# Designing a minibinder for a SnoaL-like protein

The target is a SnoaL-like domain-containing protein from Pseudomonadota.

Target sequence: MARQAAQPHERNTPSGLARAPHAGTPAAAKRKKAQMQADTTTEPQPNPLSGMEVVKAAYAAYAQRDFARILSLYDPQCVLEQSSALPWGGTFLGHAGLQRFFEGLTTAIETQIVDETLFEAGDKVISVGRTKGVSRDSGTSFELPAVHVYTVRDGKISGFEAYVDTPAMLRALGDR

Starting minibinder: SGSSAEEAARLRRAAELDARQAELMRQIGEGFQKLLASKDFKEKRELRKQQRELGKQLDEVYAQLAEVDAQ

Predicted structure:
């Protein structure tokens, strides 16, 4: 297992292409809404960002390596998943998991998503594009198909599933 | 007695925890930037250790916020 931070030592959720949200303690955004309502009165809260807006903000934050912003866009009980065949892959729970996923990813490769087209489908936002970059260990450049599926609820990302051409990525990493 | 003073104290505690959450997120972000920029294996190892500690503190804040929300 390449990434210990990828281990779901908080809660296990079945892995696969399809995922169900894991039940748990409400997110910071939900608490802030309740706190404001209890504190007063009548000031309406701004509407949460749409799923499309949240995902675009997440990609912009990643492009700037603004990890504080990334954390703020994800639900504290988020679930992230990518194939465990990858050195940074696995199932990651919460902000601690998010932190470990991105640490593992950026340790192994320098990458960005390019040519993405975003689609909304219910509470999902699907990104179809390519991951372009270089393996830090092998120095091999890659540009591979990539699909990301975000689940967005109450203005926060509650789920992230990443799909890449895994055999091709492993070859770029020097693993075959 | 569910008083206004008790509610104000609860909201003040929640606000303190929210501020701590924001500061921890900022520190985690700064540490991530240093980790990405580092080419020194020993420095990277120390930065990862610091990131694990910050993550633990953030988890503790979330647990405390959940406790405040349950009151």
């Amino acid at each position: 297992m390449a990434r210990q931070a990828a281990q779901p030592h908080e809660r296990n959720t079945p892995s696969g292409l399809a995922r169900a949200p894991h039940a748990g303690t409400p997110a910071a955004a939900k608490r802030k809404k309740a706190q404001m309502q209890a504190d007063t009165t009548t000031e309406p809260q701004p509407n949460p960002l749409s799923g499309m807006e949240v995902v675009k903000a997440a990609y912009a934050a990643y492009a700037q390596r603004d990890f504080a912003r990334i954390l703020s866009l994800y639900d504290p009980q988020c679930v992230l998943e990518q194939s465990s065949a990858l050195p940074w892959g696995g199932t990651f729970l919460g902000h601690a998991g998010l932190q470990r996923f991105f640490e593992g990813l950026t340790t192994a490769i320098e990458t960005q998503i390019v040519d993405e087209t975003l689609f909304e489908a219910g509470d999902k936002v699907i990104s179809v594009g390519r991951t372009k970059g270089v393996s830090r260990d092998s120095g091999t450049s890659f540009e591979l198909p990539a699909v990301h599926v975000y689940t967005v609820r109450d203005g926060k990302i509650s789920g992230f599933e990443a799909y890449v051409d895994t055999p091709a990525m492993l070859r770029a990493l020097g693993d075959r | 007695s569910g008083s206004s003073a008790e509610e104000a104290a609860r909201l003040r505690r929640a606000a303190e925890l929210d501020a701590r959450q924001a500061e921890l997120m900022r520190q985690i972000g700064e540490g991530f930037q240093k980790l990405l920029a580092s080419k020194d294996f020993k420095e990277k190892r120390e930065l990862r250790k610091q990131q694990r500690e910050l993550g633990k503190q953030l988890d503790e804040v979330y647990a405390q916020l959940a406790e405040v929300d349950a009151q």

All the structures and binding outcomes here are computed, and none has been measured.

## Along the binder's first helix

The first mutant, Asp18Tyr/Phe32Asn, is predicted to bind far more weakly than the starting design, our baseline. The binder's Asp18 originally forms a salt bridge with target Arg31, while its Phe32 rests against target Phe67, Phe102, Glu103 and Thr106. The edits remove a charge and a large hydrophobic ring together, and the mutant has no reliable placement, so the blame cannot be divided.

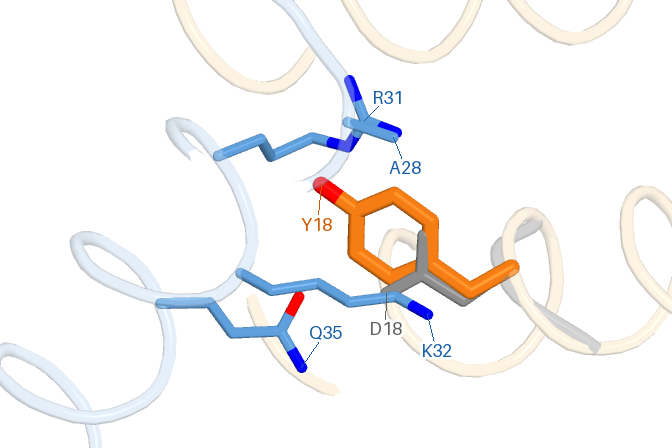
Asp18Tyr overlaid on the baseline pose near target Arg31, Lys32 and Gln35, with the old side chain gray, the new one orange and target residues blue. In every panel, a dashed line is a polar contact in that particular model; the text follows the consensus of the predictions, so the two can differ.

Phe32Leu alone also comes out far behind in the prediction, with no convincing bound arrangement. Leucine is still hydrophobic, but it is smaller and has no flat ring. The patch around the target's Phe67 and Phe102 seems to need more than just a greasy side chain.

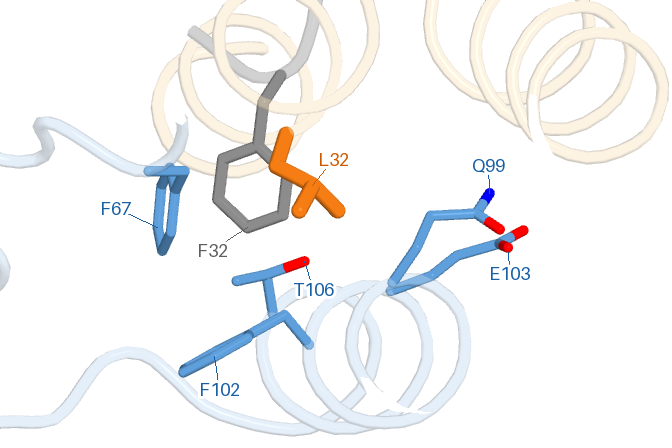
Phe32Leu with target Phe67, Phe102, Glu103 and Thr106.

With Asp18Phe, predicted affinity decreases sharply and the docking becomes uncertain. Phenylalanine cannot pair with target Arg31 as aspartate does. Either the missing charge or the added bulk could be responsible.

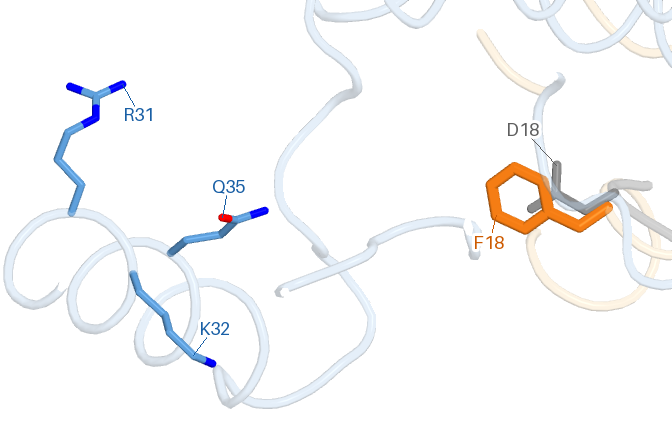
Asp18Phe near target Arg31, Lys32 and Gln35.

Leu11Glu is predicted to be neutral. Neither side chain keeps a steady hold on the target. Elsewhere, the salt bridge from binder Asp18 to target Arg31 disappears at no evident cost, which suggests that losing it does not fully explain the previous result.

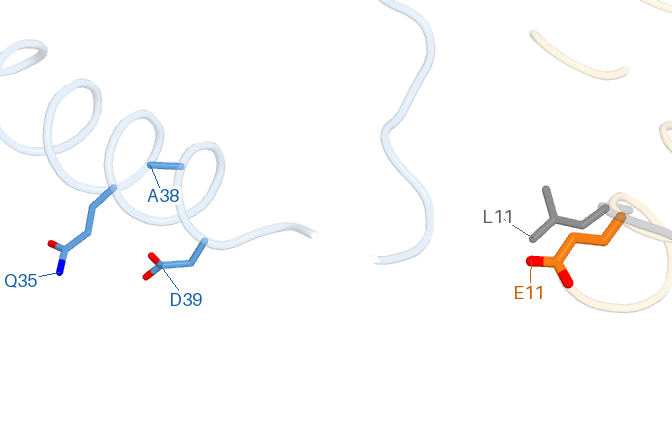
Leu11Glu with target Gln35, Ala38 and Asp39.

Arg10Lys scores about level with the baseline in the prediction. The edit keeps the positive charge at a binder position that makes no lasting target contact before or after.

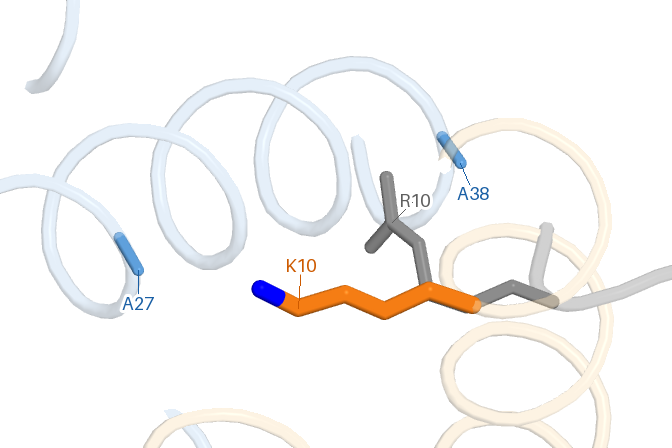
Arg10Lys with target Ala27 and Ala38.

Met25Leu is predicted to be strongly deleterious. The binder's Met25 lies against Leu71 in a target helix, whereas the leucine mutant finds no dependable binding position. Both residues are hydrophobic, so shape is the likelier issue: leucine may not reach far enough across this surface.

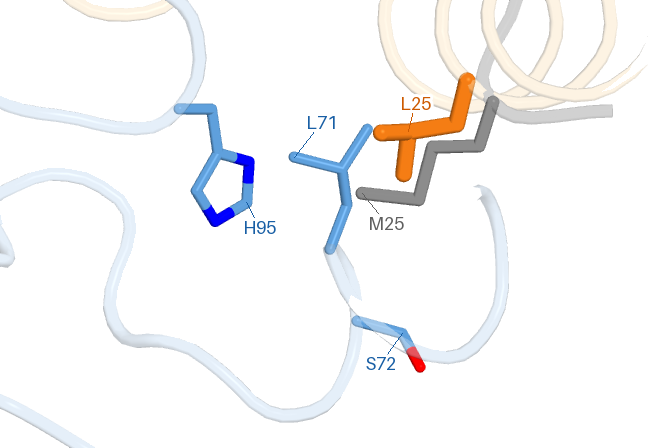
Met25Leu beside target Leu71, Ser72 and His95.

## Around target Arg31, His95 and Arg100

Ala14Leu/Leu65Asp leaves predicted affinity essentially unchanged. On the binder's first helix, Leu14 reaches target Arg31, which alanine did not. On the second, Asp65 keeps the old leucine's contact with that arginine and adds a salt bridge. The chemistry looks complementary, yet it brings no net gain, hinting that Arg31 is a poor anchor. The starting design remains the baseline.

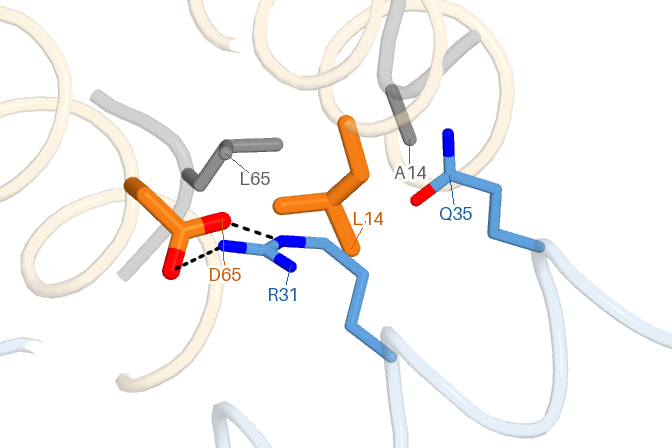
Ala14Leu/Leu65Asp around target Arg31 and Gln35.

The double mutant Arg52His/Tyr62Phe scores far below the baseline in the prediction. The binder's Arg52 originally lies against target Arg100, despite their like charges. Its Tyr62 touches target Pro76 and His95 and hydrogen-bonds to the histidine. Phenylalanine lacks the hydroxyl for that bond, a plausible cost, but with two edits and no trustworthy pose the cause stays open.

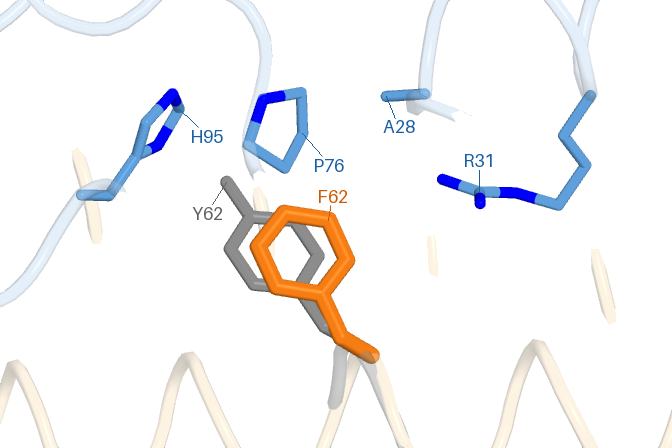
Tyr62Phe overlaid on the baseline pose, with target Arg31, Pro76 and His95.

Arg52Trp is predicted to bind more weakly, though the drop is less severe. Tryptophan keeps the contact with target Arg100 and removes the like-charge pairing, while binder Arg48 gains a salt bridge with target Glu103. These changes sound favorable, so the contacts do not explain the loss.

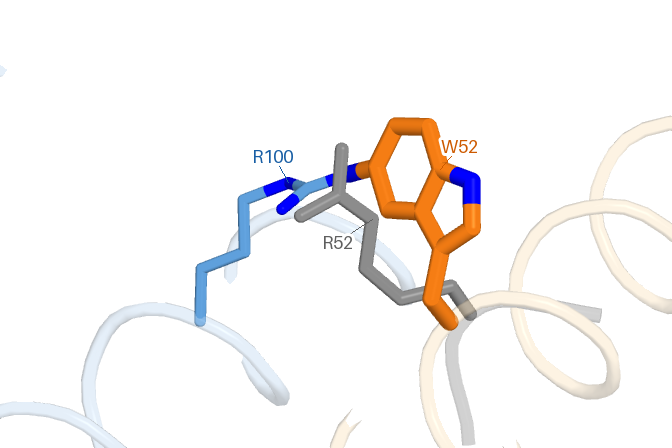
Arg52Trp beside target Arg100.

## The binder's N-terminus and the surface near target Glu103

Glu7Gln makes no real difference to predicted binding. It removes a negative charge near the binder's N-terminus, where neither residue engages the target consistently.

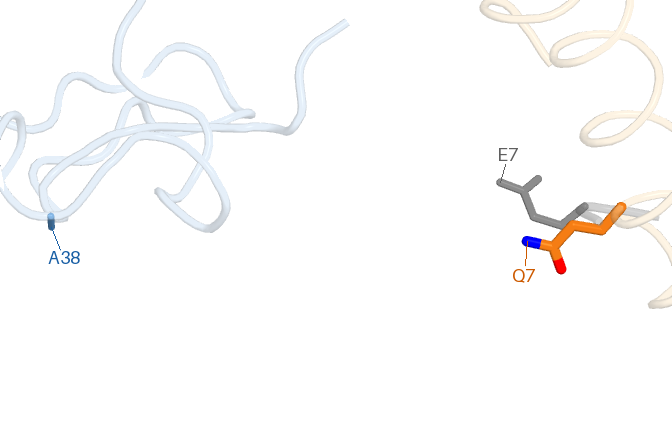
Glu7Gln with target Ala38.

For Leu36His, predicted affinity decreases steeply. The binder's Leu36 nestles against the target's loop residue Arg65 and helical Thr106, both of which offer nonpolar carbons alongside their polar groups. A rigid, more polar histidine probably suits that surface less well, although the mutant's placement is too uncertain to show how.

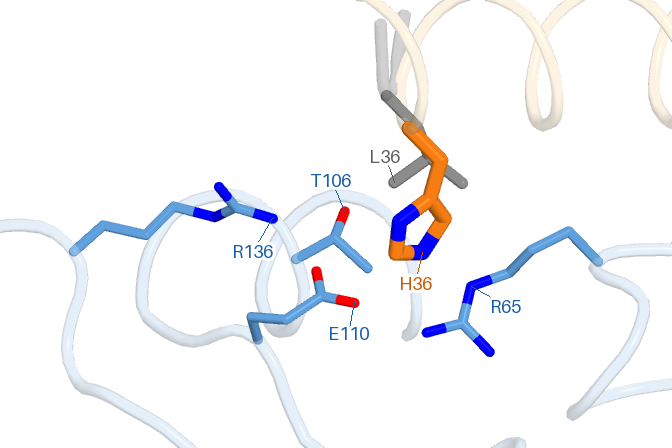
Leu36His among target Arg65, Thr106, Glu110 and Arg136.

Gln51Arg comes out well behind in the prediction, a large loss with no settled binding mode. Gln51, on the binder's second helix, only grazes target Gln99 and Glu103. Arginine might seem a natural partner for the glutamate, and such light contacts leave the result unexplained. There may be too little room for the longer side chain.

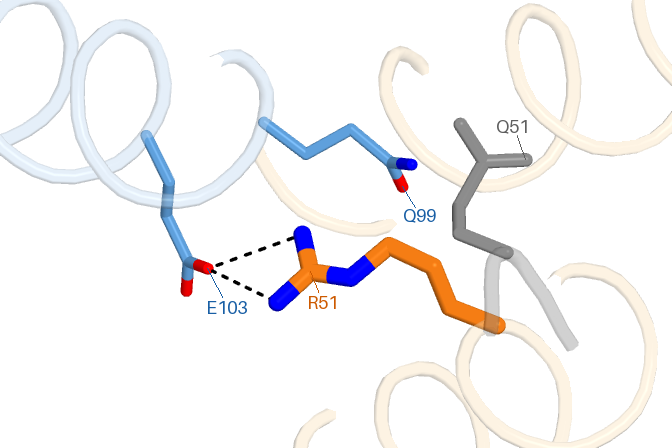
Gln51Arg next to target Gln99 and Glu103.

## The surfaces around target Leu71, Phe67 and Pro76

Met25Phe/Ala66Arg is predicted to bind more tightly and becomes the new baseline. Where methionine met only target Leu71, the binder's Phe25 also covers Ser72 and His95. Binder Arg66 brushes the target's loop residue Gln77, which alanine did not reach. The broad ring is a plausible source of the gain, but the edits come together, so neither can take the credit alone.

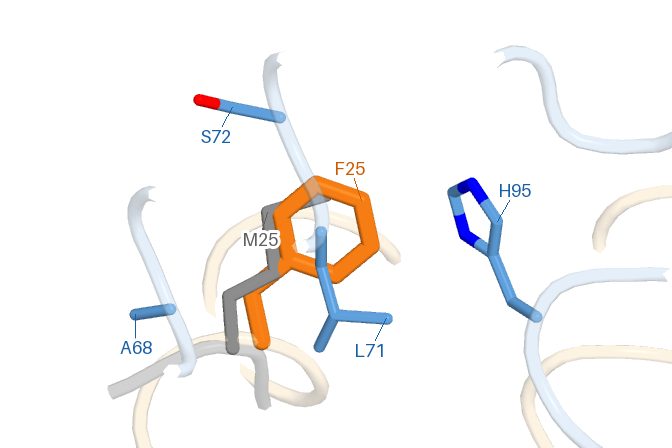
Met25Phe with target Ala68, Leu71, Ser72 and His95.

On this new baseline, Phe32Val is predicted to be highly deleterious. The binder's ring had been lying against target Phe67, Phe102 and Glu103, and the valine mutant cannot be placed with confidence. As with leucine, a smaller aliphatic side chain appears unable to fill this aromatic patch.

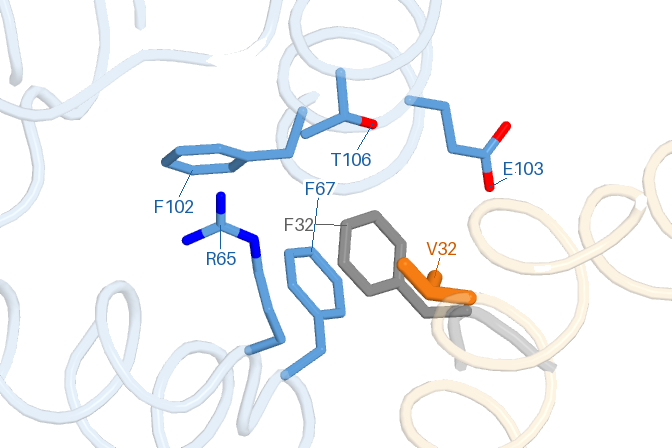
Phe32Val overlaid on the baseline pose, with target Phe67, Phe102, Glu103 and Thr106.

Tyr62Asp comes out ahead in the prediction and joins Phe25 and Arg66 in the baseline. Aspartate gives up the ring's packing against target His95 but keeps the hydrogen bond to it, along with the contact with Pro76. Elsewhere, binder Phe25 now reaches target Ala68 and binder Arg66 settles against target Gln77, while binder Ile28 loses touch with target Phe67. Position 62 seems to need a hydrogen-bonding group more than a ring, and the smaller residue may let the helices seat differently.

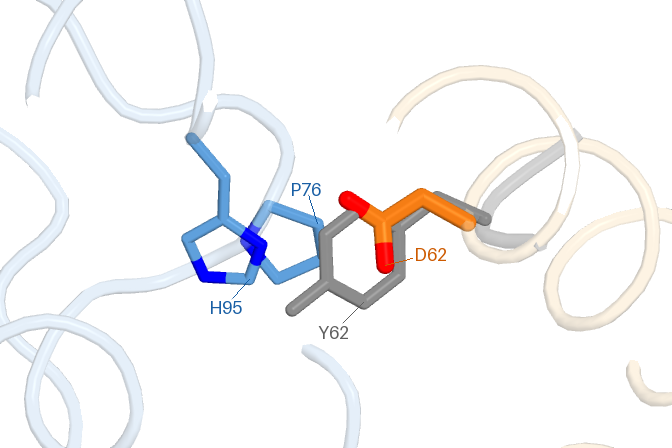
Tyr62Asp with target Pro76 and His95, the old binder overlaid on the new pose.

Phe25Leu scores far below this baseline in the prediction, with no credible docked structure. It removes the binder ring that spans target Ala68, Leu71, Ser72 and His95. Leucine has now fared badly in place of both methionine and phenylalanine, which supports the idea that reach matters here.

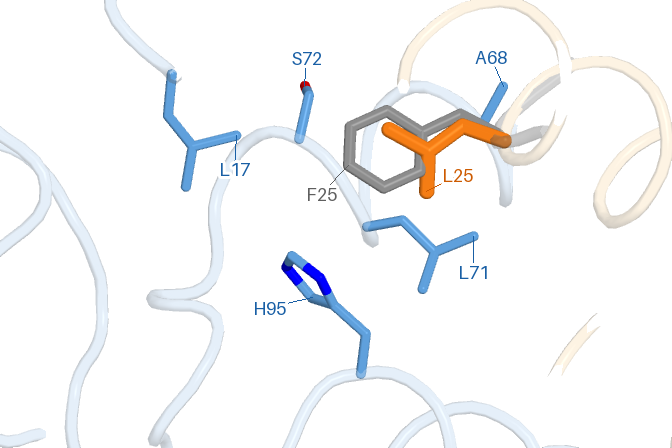
Phe25Leu overlaid on the baseline pose, with target Ala68, Leu71, Ser72 and His95.

## What this target wants from a binder

The best design carries Met25Phe/Tyr62Asp/Ala66Arg. It is predicted to bind far more tightly than the starting design, with a confidently modelled interface.

Final minibinder: SGSSAEEAARLRRAAELDARQAELFRQIGEGFQKLLASKDFKEKRELRKQQRELGKQLDEVDAQLREVDAQ

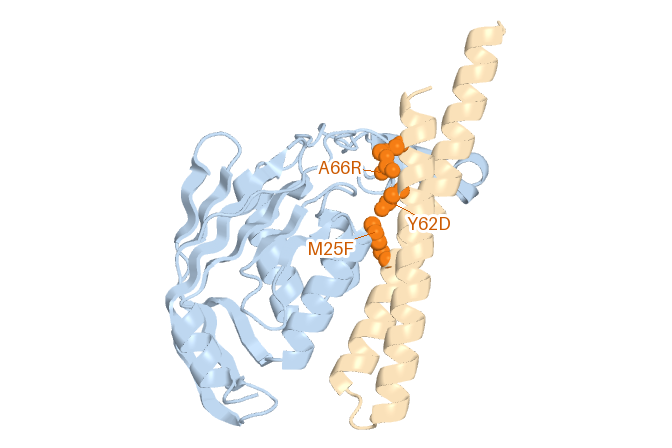
The whole final complex, with the target pale blue, the binder pale orange and the side chains that differ from the start as orange spheres.

On the binder's first helix, the predictions favor two aromatic anchors: Phe25 across target Ala68, Leu71, Ser72 and His95, and Phe32 against target Phe67, Phe102, Glu103 and Thr106. They also favor hydrophobic Leu36 over histidine beside target Arg65 and Thr106. Binder Ile28 and Leu35 add packing, and Gln33 hydrogen-bonds to the backbone of target Arg65, though none of these was varied.

On the second helix, the predictions favor a small hydrogen-bonding residue, Asp62, facing target His95. They also favor keeping Arg52 and Gln51, which in the final model makes a backbone hydrogen bond with target Gln99. The binder's Arg48 hydrogen-bonds to target Thr107, its Leu58 leans on His95 and its Arg66 meets Gln77, but their separate contributions are untested.

The edits to avoid, by these predictions, are leucine at binder position 25, smaller side chains at 32, histidine at 36, arginine at 51, tryptophan at 52 and aromatic rings at 18. The edits tried at positions 7, 10 and 11 change little, as do added contacts with target Arg31. The modelled interface depends chiefly on well-fitted hydrophobic side chains against the target's helices, with polar partners alongside.